The target was an ArnR1-like winged helix-turn-helix domain-containing protein from Bacteroidota.

Target sequence: MDNKYTTLHTLAEISQEAPNPVQYLCTPREMILHSTFDWDLIHKHLTDLEAEGLVKVIKADTFLYTITQSGLDKISASQQKPAKELLLSFKDEVISK

Starting nanobody, numbered sequentially along the chain: EVQLQASGGGFVQPGGSLRLSCAASGSTSSISSMGWFRQAPGKEREFVSAITLGGYGESYYADSVKGRFTISRDNSKNTVYLQMNSLRAEDTATYYCAPMGVSFYDDNYAYWGQGTQVTVSS

Predicted complex (target, then binder):
């Protein structure tokens, strides 16, 4: 199973600690430290996500990754499931707090 | 709501130097990083350099400019600079500054401004 949206979620969580997440420049080291996937898979996921417009990949003196607004919206849309699933997601959030 | 103005371009001979400035005004408190980009006529806009505005100010460069260009910031003036040394003809382009994360494919210049022309010619 291709878990590229797990990688997108990881990038979103790292980026959301910045004042403007879509301007946060995430490095390969940060992705590796926050992911259970090997680097080759992380990089493949991020490249595929760029093709979907959810991530930008910039080749500088290292790779830099930014989440796009569409990427943030994708994460939010996956949480806006049918009413039954939305209620379960809300219930899980309340229980864990 | 952020206005960005690039300036400092000009004509210079190969091997020469220029310093570009990018002044930000408006709602600048949400800008987390700034980048320089360039576009020659008939070519795609390309990344040149970036700097983070928080933390220690980490800097990043395209391979084609690393070692020749230096990005810096002055947060008290909401200004980012690009020192360009050892300029070559292939550096000729319009240079733009923008927050990172702006779409590189968007020809709407609301974020890009008019840019500043750098021409390297003998």
């Amino acid at each position: 199973m291709d878990n590229k949206y797990t990688t997108l979620h990881t990038l979103a969580e790292i980026s959301q600690e910045a004042p403007n997440p879509v301007q946060y420049l995430c490095t390969p080291r940060e992705m590796i430290l926050h992911s259970t996937f090997d680097w080759d898979l992380i990089h493949k996921h991020l490249t595929d996500l760029e093709a979907e417009g959810l991530v930008k990949v910039i080749k500088a003196d290292t790779f830099l990754y930014t989440i796009t607004q569409s990427g943030l919206d994708k994460i939010s849309a996956s949480q806006q499931k049918p009413a039954k699933e939305l209620l379960l997601s809300f219930k899980d959030e309340v229980i864990s707090k | 709501e952020v206005q960005l103005q690039a300036s400092g371009g000009g004509f210079v001979q190969p091997g020469g130097s220029l310093r570009l400035s990018c002044a930000a005004s408006g709602s600048t408190s949400s800008i987390s990083s700034m980048g320089w980009f360039r576009q020659a006529p008939g070519k795609e806009r390309e990344f040149v350099s970036a700097i983070t505005l928080g933390g220690y100010g980490e800097s990043y460069y395209a391979d084609s400019v690393k070692g020749r260009f230096t990005i810096s910031r002055d947060n008290s003036k909401n200004t980012v600079y690009l020192q360009m040394n050892s300029l070559r003809a292939e550096d000729t382009a319009t240079y733009y500054c923008a927050p990172m994360g702006v779409s590189f494919y968007d020809d709407n210049y609301a974020y890009w401004g008019q840019g500043t022309q750098v021409t390297v010619s003998s």

All structures and effects on binding were predicted from computer-generated interfaces rather than measured.

## Round 1: S59D

The CDR2 swap S59D was expected to leave affinity about the same. Serine and aspartate both only grazed target D61, so the added negative charge was probably too peripheral to matter. Binder F104 lost its packing against target I58 without evident cost. The starting design remained the reference.

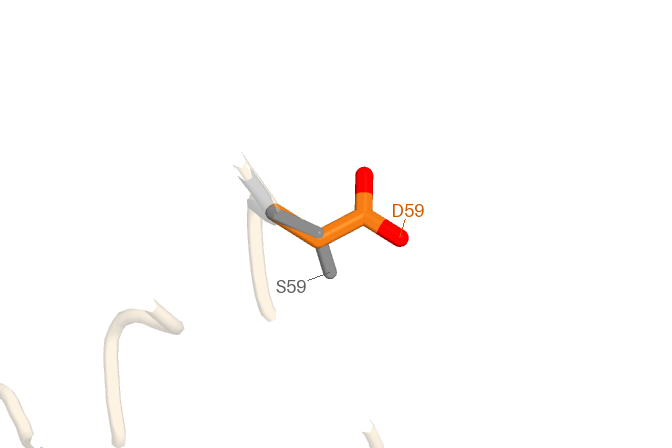
Binder swap S59D, with the old side chain gray and the new one orange; target residues, blue in the close-ups, are too distant to appear here. Throughout, dashed lines are the polar contacts of just the one model drawn; the text counts only contacts that most of the models share.

## Round 2: S32L and S103G

Together, S32L in CDR1 and S103G in CDR3 were expected to reduce affinity. Binder S32 had packed against target Q23 and hydrogen-bonded to it through its own backbone, while S103 had only brushed target K56. The variant could not be placed reliably on the target. Leucine may have crowded a small polar site, or glycine may have loosened CDR3. Neither swap was kept.

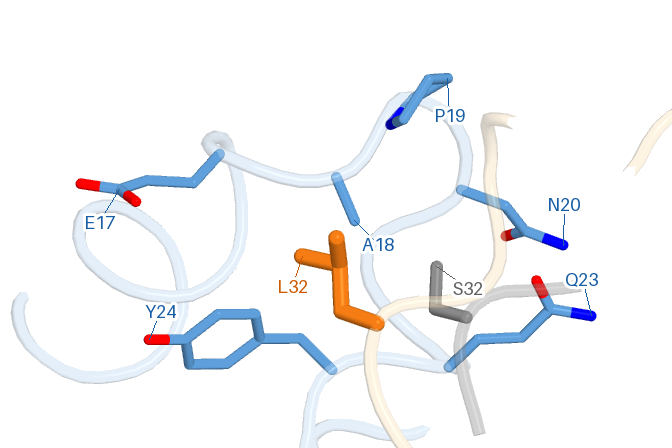
Binder swap S32L near target P19, N20, Q23 and Y24.

## Round 3: M100K

A reduction in affinity was expected from M100K in CDR3. The methionine had rested against target L25, and with lysine no dependable binding mode emerged. The two side chains are similar in length, so the likely problem was a charged group at a hydrophobic contact. Methionine was retained.

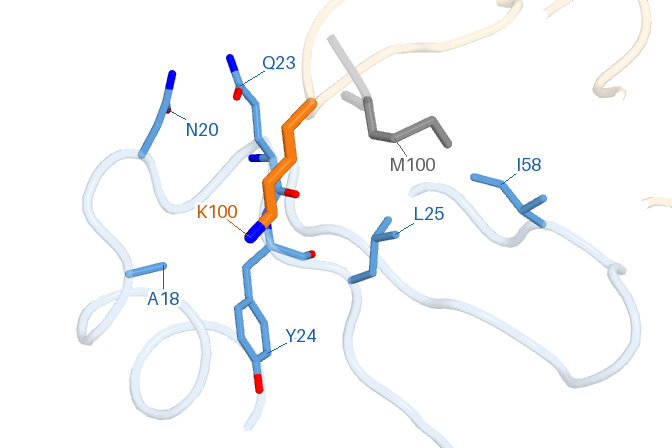
Binder swap M100K, overlaid on the reference pose, near target Q23, Y24, L25 and I58.

## Round 4: G101F and S103T

The CDR3 pair G101F and S103T was expected to reduce affinity and was dropped. Binder G101 had lightly touched target V22, K56 and T66, and S103 had lain at the edge of K56. The variant's placement was uncertain. An aromatic ring may not have fitted where glycine approached the target, although threonine could also have contributed.

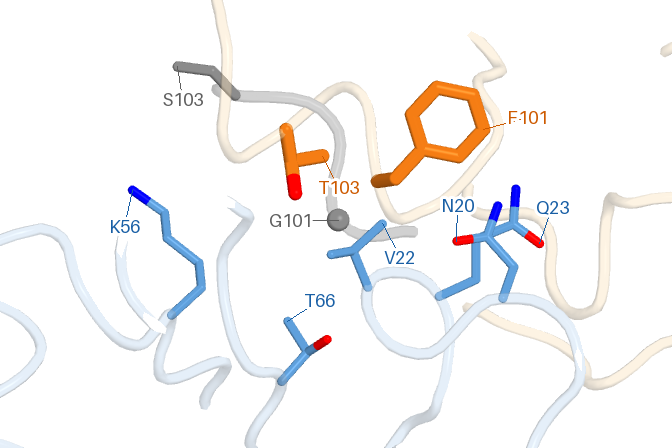
Binder swaps G101F and S103T near target V22, Q23, K56 and T66.

## Round 5: S59T and V102R

Combining S59T in CDR2 with V102R in CDR3 was expected to reduce affinity. The original residues had made only glancing contacts, binder S59 with target D61 and binder V102 with target K56. Arginine might have been repelled by that lysine, but the modelled complex was too uncertain to show this or to separate the swaps. The reference stood.

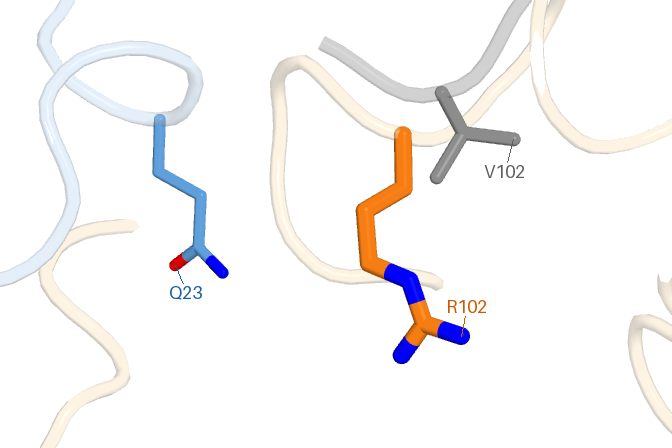
Binder swap V102R beside target Q23.

## Round 6: V102Q and F104N

The CDR3 swaps V102Q and F104N were expected to enhance affinity, and the variant became the reference. Binder V102 had skimmed target K56, whereas Q102 skimmed target V22 and Q23. Binder F104 had packed against target K56 and I58, but N104 held no consistent contact. These contacts did not explain the gain, though they suggested that the aromatic packing was dispensable.

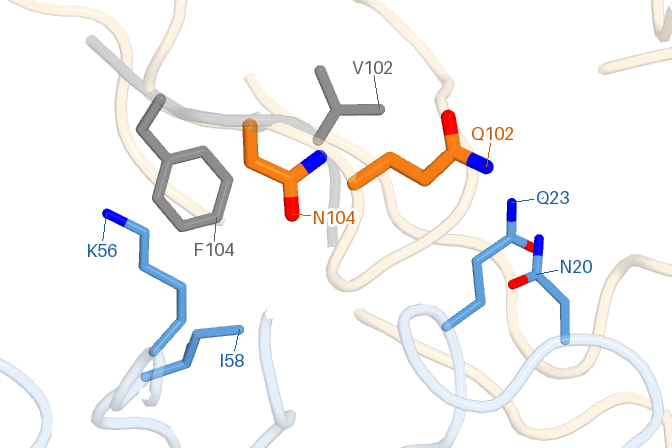
Binder swaps V102Q and F104N with target N20, Q23, K56 and I58.

## Round 7: I31P and Y105F

With I31P in CDR1 and Y105F in CDR3, affinity was expected to fall sharply. Binder position 31 grazed target Q23 both before and after. Binder Y105 had lacked a stable contact, while F105 packed against target K56 and I58, so the decline came despite added packing. Proline may have distorted CDR1 just ahead of S32 and S33, the binder residues holding target Q23. Both swaps were discarded.

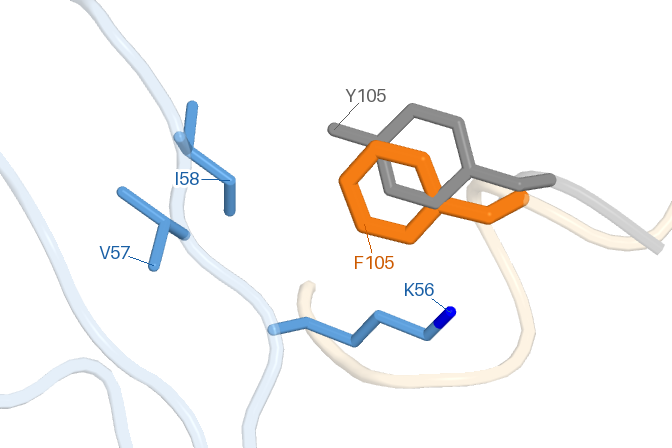
Binder swap Y105F beside target K56, V57 and I58.

## Round 8: T52N

On its own, T52N in CDR2 was expected to enhance affinity, and it was carried forward. Threonine had made no lasting contact. Asparagine packed against target Y24 and L25 and hydrogen-bonded to the L25 backbone, probably because its amide reached farther than the threonine hydroxyl.

Binder S32 also gained packing against target N20, a hydrogen bond to that residue's backbone, and a bond from its own backbone to target Q23. The benefit thus appeared to extend to CDR1, and it came despite the loss of the salt bridge between binder D63 and target K59.

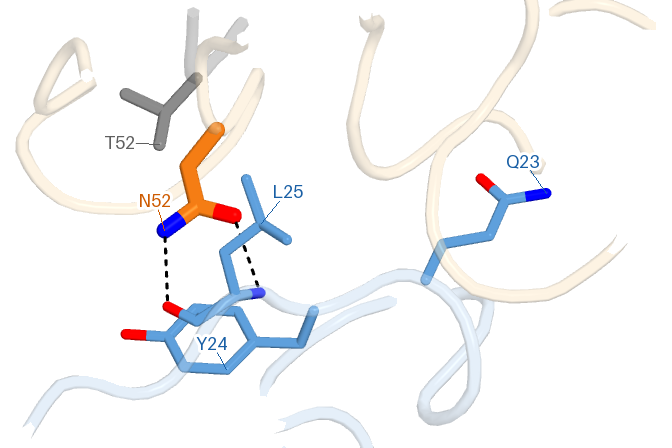
Binder swap T52N with target Q23, Y24 and L25.

## Round 9: A50V and G101R

A50V in CDR2 and G101R in CDR3 were together expected to reduce affinity greatly, and neither was adopted. Binder A50 had just reached target L25, and G101 had sat lightly against target V22, K56 and T66. No credible complex was obtained. As in round 4, enlarging position 101 coincided with an uncertain pose, suggesting a need for glycine's size or flexibility, but both rounds included another swap.

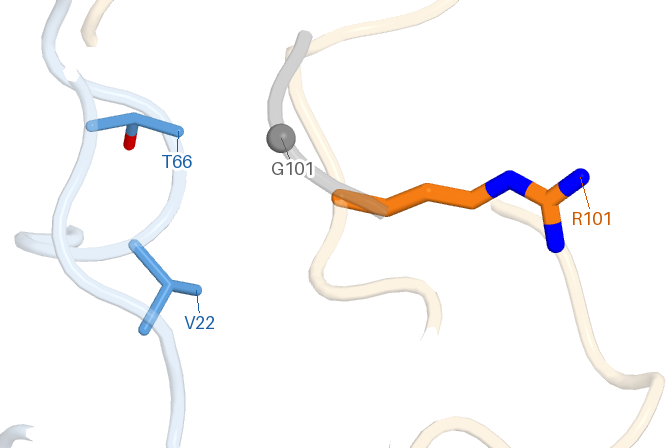
Binder swap G101R near target V22 and T66.

## Round 10: E58D and N104L

E58D in CDR2 with N104L in CDR3 was expected to enhance affinity substantially, giving a new reference. Neither acidic residue at binder position 58 engaged the target consistently. Binder N104 had by now come to graze target I58, and L104 did likewise, although leucine is chemically a better match for that hydrophobic strand residue.

The clearest change was at binder Q102, which now packed against target T68 and hydrogen-bonded to the backbone of target Q69. The pair may have acted indirectly by repositioning CDR3, and neither swap could be credited alone.

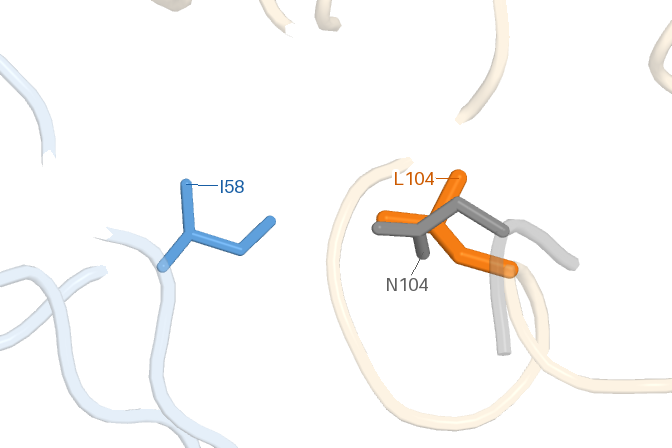
Binder swap N104L beside target I58.

## Round 11: S30D and N108D

Little change in affinity was expected from S30D in CDR1 and N108D in CDR3. Binder position 30 hydrogen-bonded to target N20 through its backbone, a bond that aspartate preserved. Position 108 had no persistent contact in either form. Binder Q102 added packing against target Q69 without apparent benefit, and the reference was unchanged.

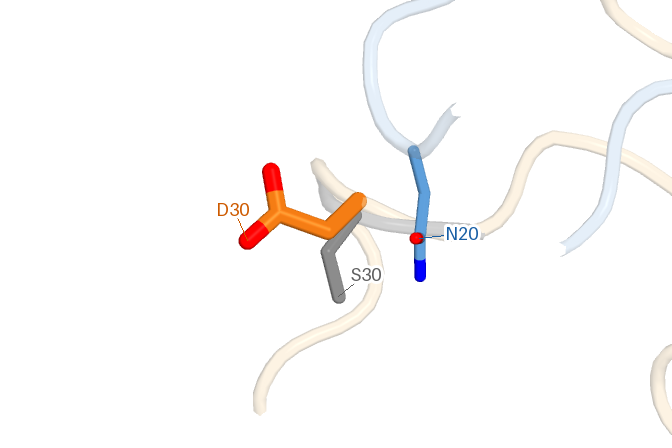
Binder swap S30D next to target N20.

## Round 12: S30F and M100I

The combination of S30F in CDR1 and M100I in CDR3 was expected to reduce affinity markedly. Binder F30 kept the backbone bond to target N20, and I100 kept methionine's packing against target L25 while also reaching target I58. The contacts therefore offered no explanation. Branched isoleucine may have strained CDR3, or phenylalanine may have been too bulky for CDR1. The pair was set aside.

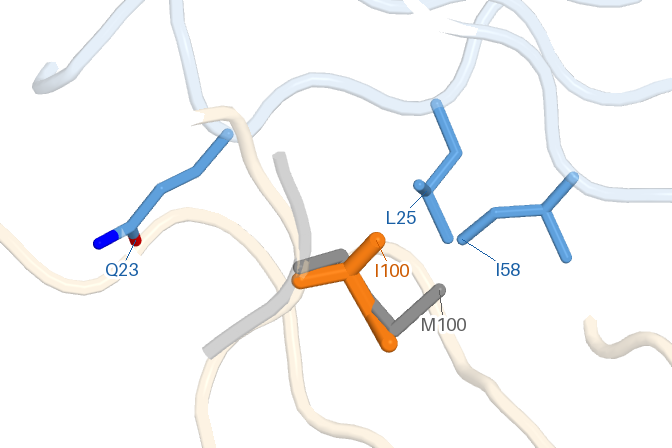
Binder swap M100I with target Q23, L25 and I58.

## Round 13: S30D and A110D

Pairing S30D with A110D in CDR3 was expected to have no appreciable effect on affinity. The backbone bond from binder position 30 to target N20 persisted, and neither A110 nor D110 made regular contact with the target. The added charges seemed to be tolerated without finding a partner, and they were not retained.

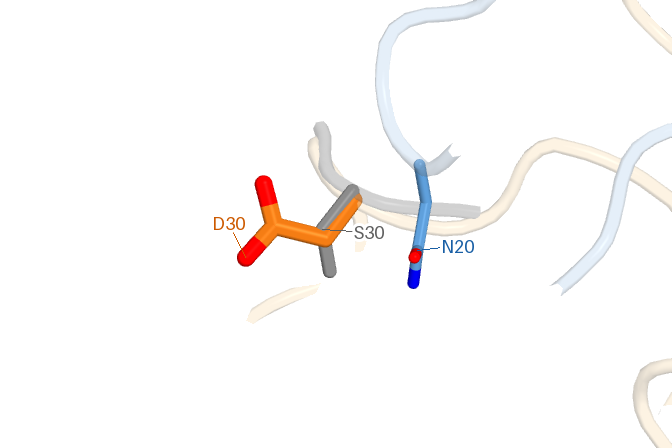
Binder swap S30D and neighboring target N20.

## Round 14: S30D

Tested alone, S30D was expected to leave affinity essentially unchanged. The binder's backbone bond to target N20 remained, and binder Q102 again picked up packing against target Q69. This indicated that the aspartate had not masked a sizeable effect of its partner swaps in rounds 11 and 13. Serine stayed in the reference.

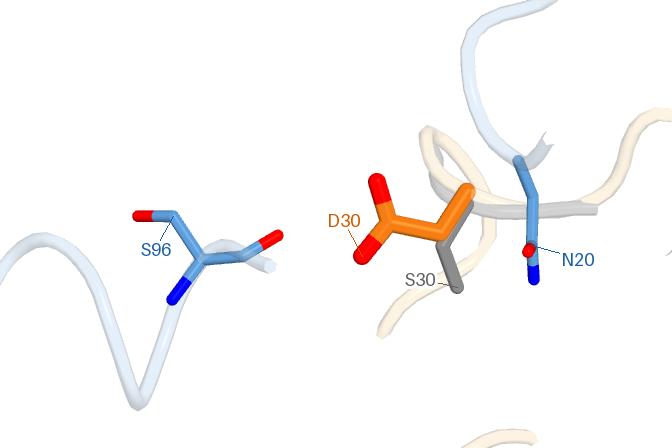
Binder swap S30D with target N20 and S96.

## Round 15: S30A

Affinity was expected to hold steady with S30A, which was not carried forward. Removing the hydroxyl left the binder's backbone bond to target N20 intact. Serine, aspartate and alanine thus appeared interchangeable here, as would fit a contact made by the main chain.

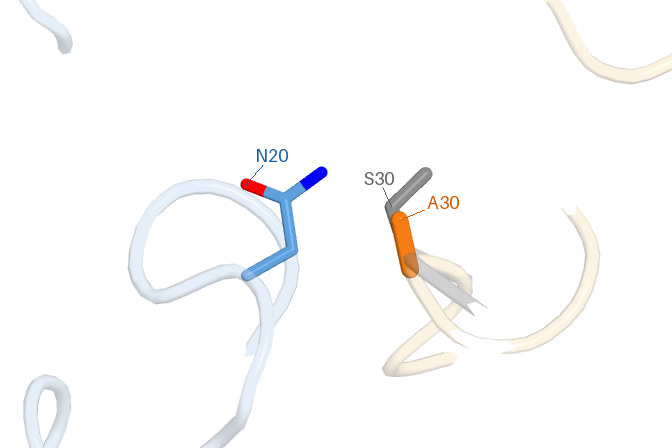
Binder swap S30A beside target N20.

## Round 16: N52F

The CDR2 swap N52F was expected to reduce affinity severely and was rejected. Phenylalanine packed against target L25 and T27 but gave up asparagine's contact with target Y24 and its hydrogen bond to the L25 backbone. Binder S30 and S32 also lost their hold on target N20. The ring, bulky and unable to replace the amide's bond, probably shifted the neighboring CDR1 away.

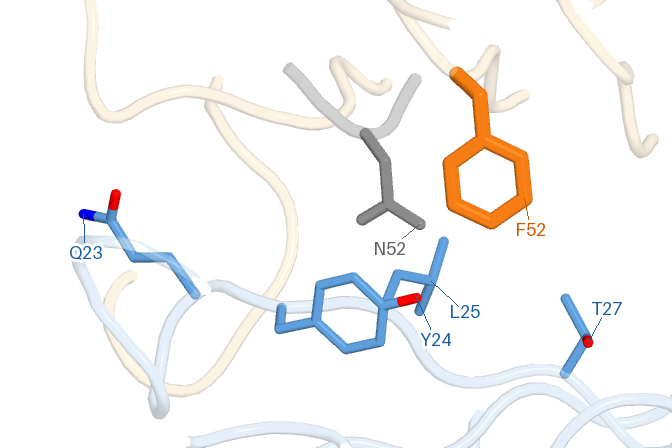
Binder swap N52F among target Q23, Y24, L25 and T27.

## Round 17: S33T and L104F

A large reduction in affinity was expected when S33T in CDR1 was combined with L104F in CDR3. Like serine, binder T33 packed against target Q23 and L25 and bonded to the Q23 backbone, but the hydrogen bond from its own backbone to Q23 disappeared. Binder F104 did not maintain leucine's light contact with target I58, against which binder Y105 now packed.

Binder P99 also lost its packing on target Q23, and binder Q102 lost its bond to target Q69. Either threonine's extra methyl group or the returning ring could have displaced CDR3. Neither swap was kept.

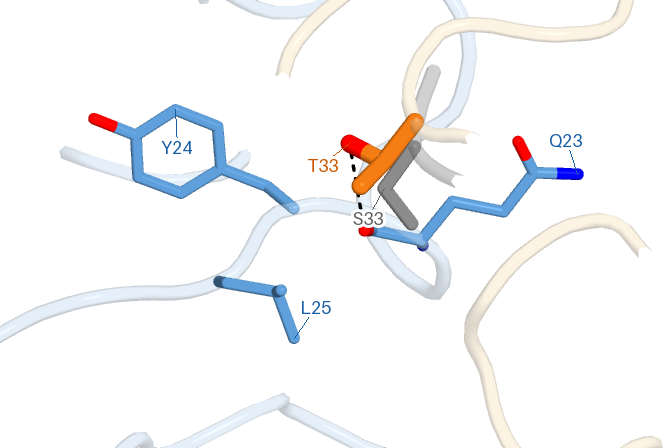
Binder swap S33T with target Q23, Y24 and L25.

## Round 18: N52W

N52W was expected to reduce affinity steeply, so asparagine remained. Tryptophan preserved the packing against target Y24 and L25 but not the hydrogen bond to the L25 backbone, and binder S30 and S32 again let go of target N20. Taken with threonine and phenylalanine, this suggested that packing alone was insufficient and that the site suited a compact polar group able to reach the target backbone.

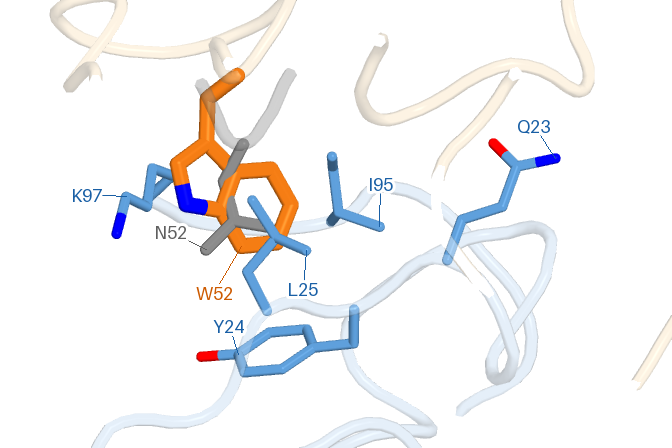
Binder swap N52W near target Q23, Y24, L25, I95 and K97.

## The resulting design

The best design was the reference established in round 10, which differed from the start by T52N, E58D, V102Q and F104L. It had a confidently modelled interface and was expected to enhance affinity greatly over the starting nanobody.

Final sequence: EVQLQASGGGFVQPGGSLRLSCAASGSTSSISSMGWFRQAPGKEREFVSAINLGGYGDSYYADSVKGRFTISRDNSKNTVYLQMNSLRAEDTATYYCAPMGQSLYDDNYAYWGQGTQVTVSS

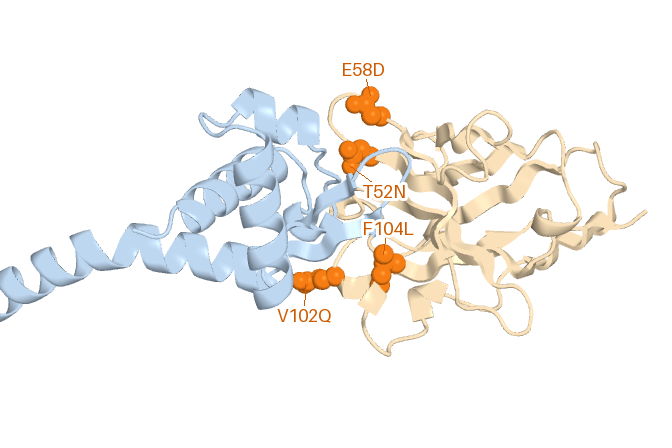
The whole final complex, with the target pale blue, the binder pale orange and the side chains that differ from the start as orange spheres.

## What the predictions favor

The predictions favored a binder that hydrogen-bonded along target N20 to L25 with compact polar residues. Asparagine at binder position 52 had the most direct support, bonding to the target L25 backbone. Binder S32 and S33 held target Q23, with S32 also engaging N20, and designs that enlarged either serine fared worse, though always alongside another swap. Binder position 30 worked through its backbone and accepted serine, alanine or aspartate.

In CDR3, the favored arrangement placed binder P99 against target Q23, an uncharged M100 against target L25, and glycine at 101. Binder Q102 supplied an amide side chain near target T68 and Q69, and Y105 packed against target K56. Leucine at binder 104 and aspartate at 58 were supported only as a pair.

The framework provided the rest of the interface, although it was never varied. The aromatic binder residues F47 and Y60 covered target I58 and A60, and target L25, T27, T62 and L64, respectively. Target D61 was held by the backbone of binder Y61 and a salt bridge from binder K66.

The clearest changes to avoid were aromatic residues at binder position 52 and lysine at 100. Paired swaps also cautioned against large residues at 101, proline at 31 and phenylalanine at 104. Added acidic residues at the periphery brought no predicted gain, and extra hydrophobic contact did not by itself signal a better design.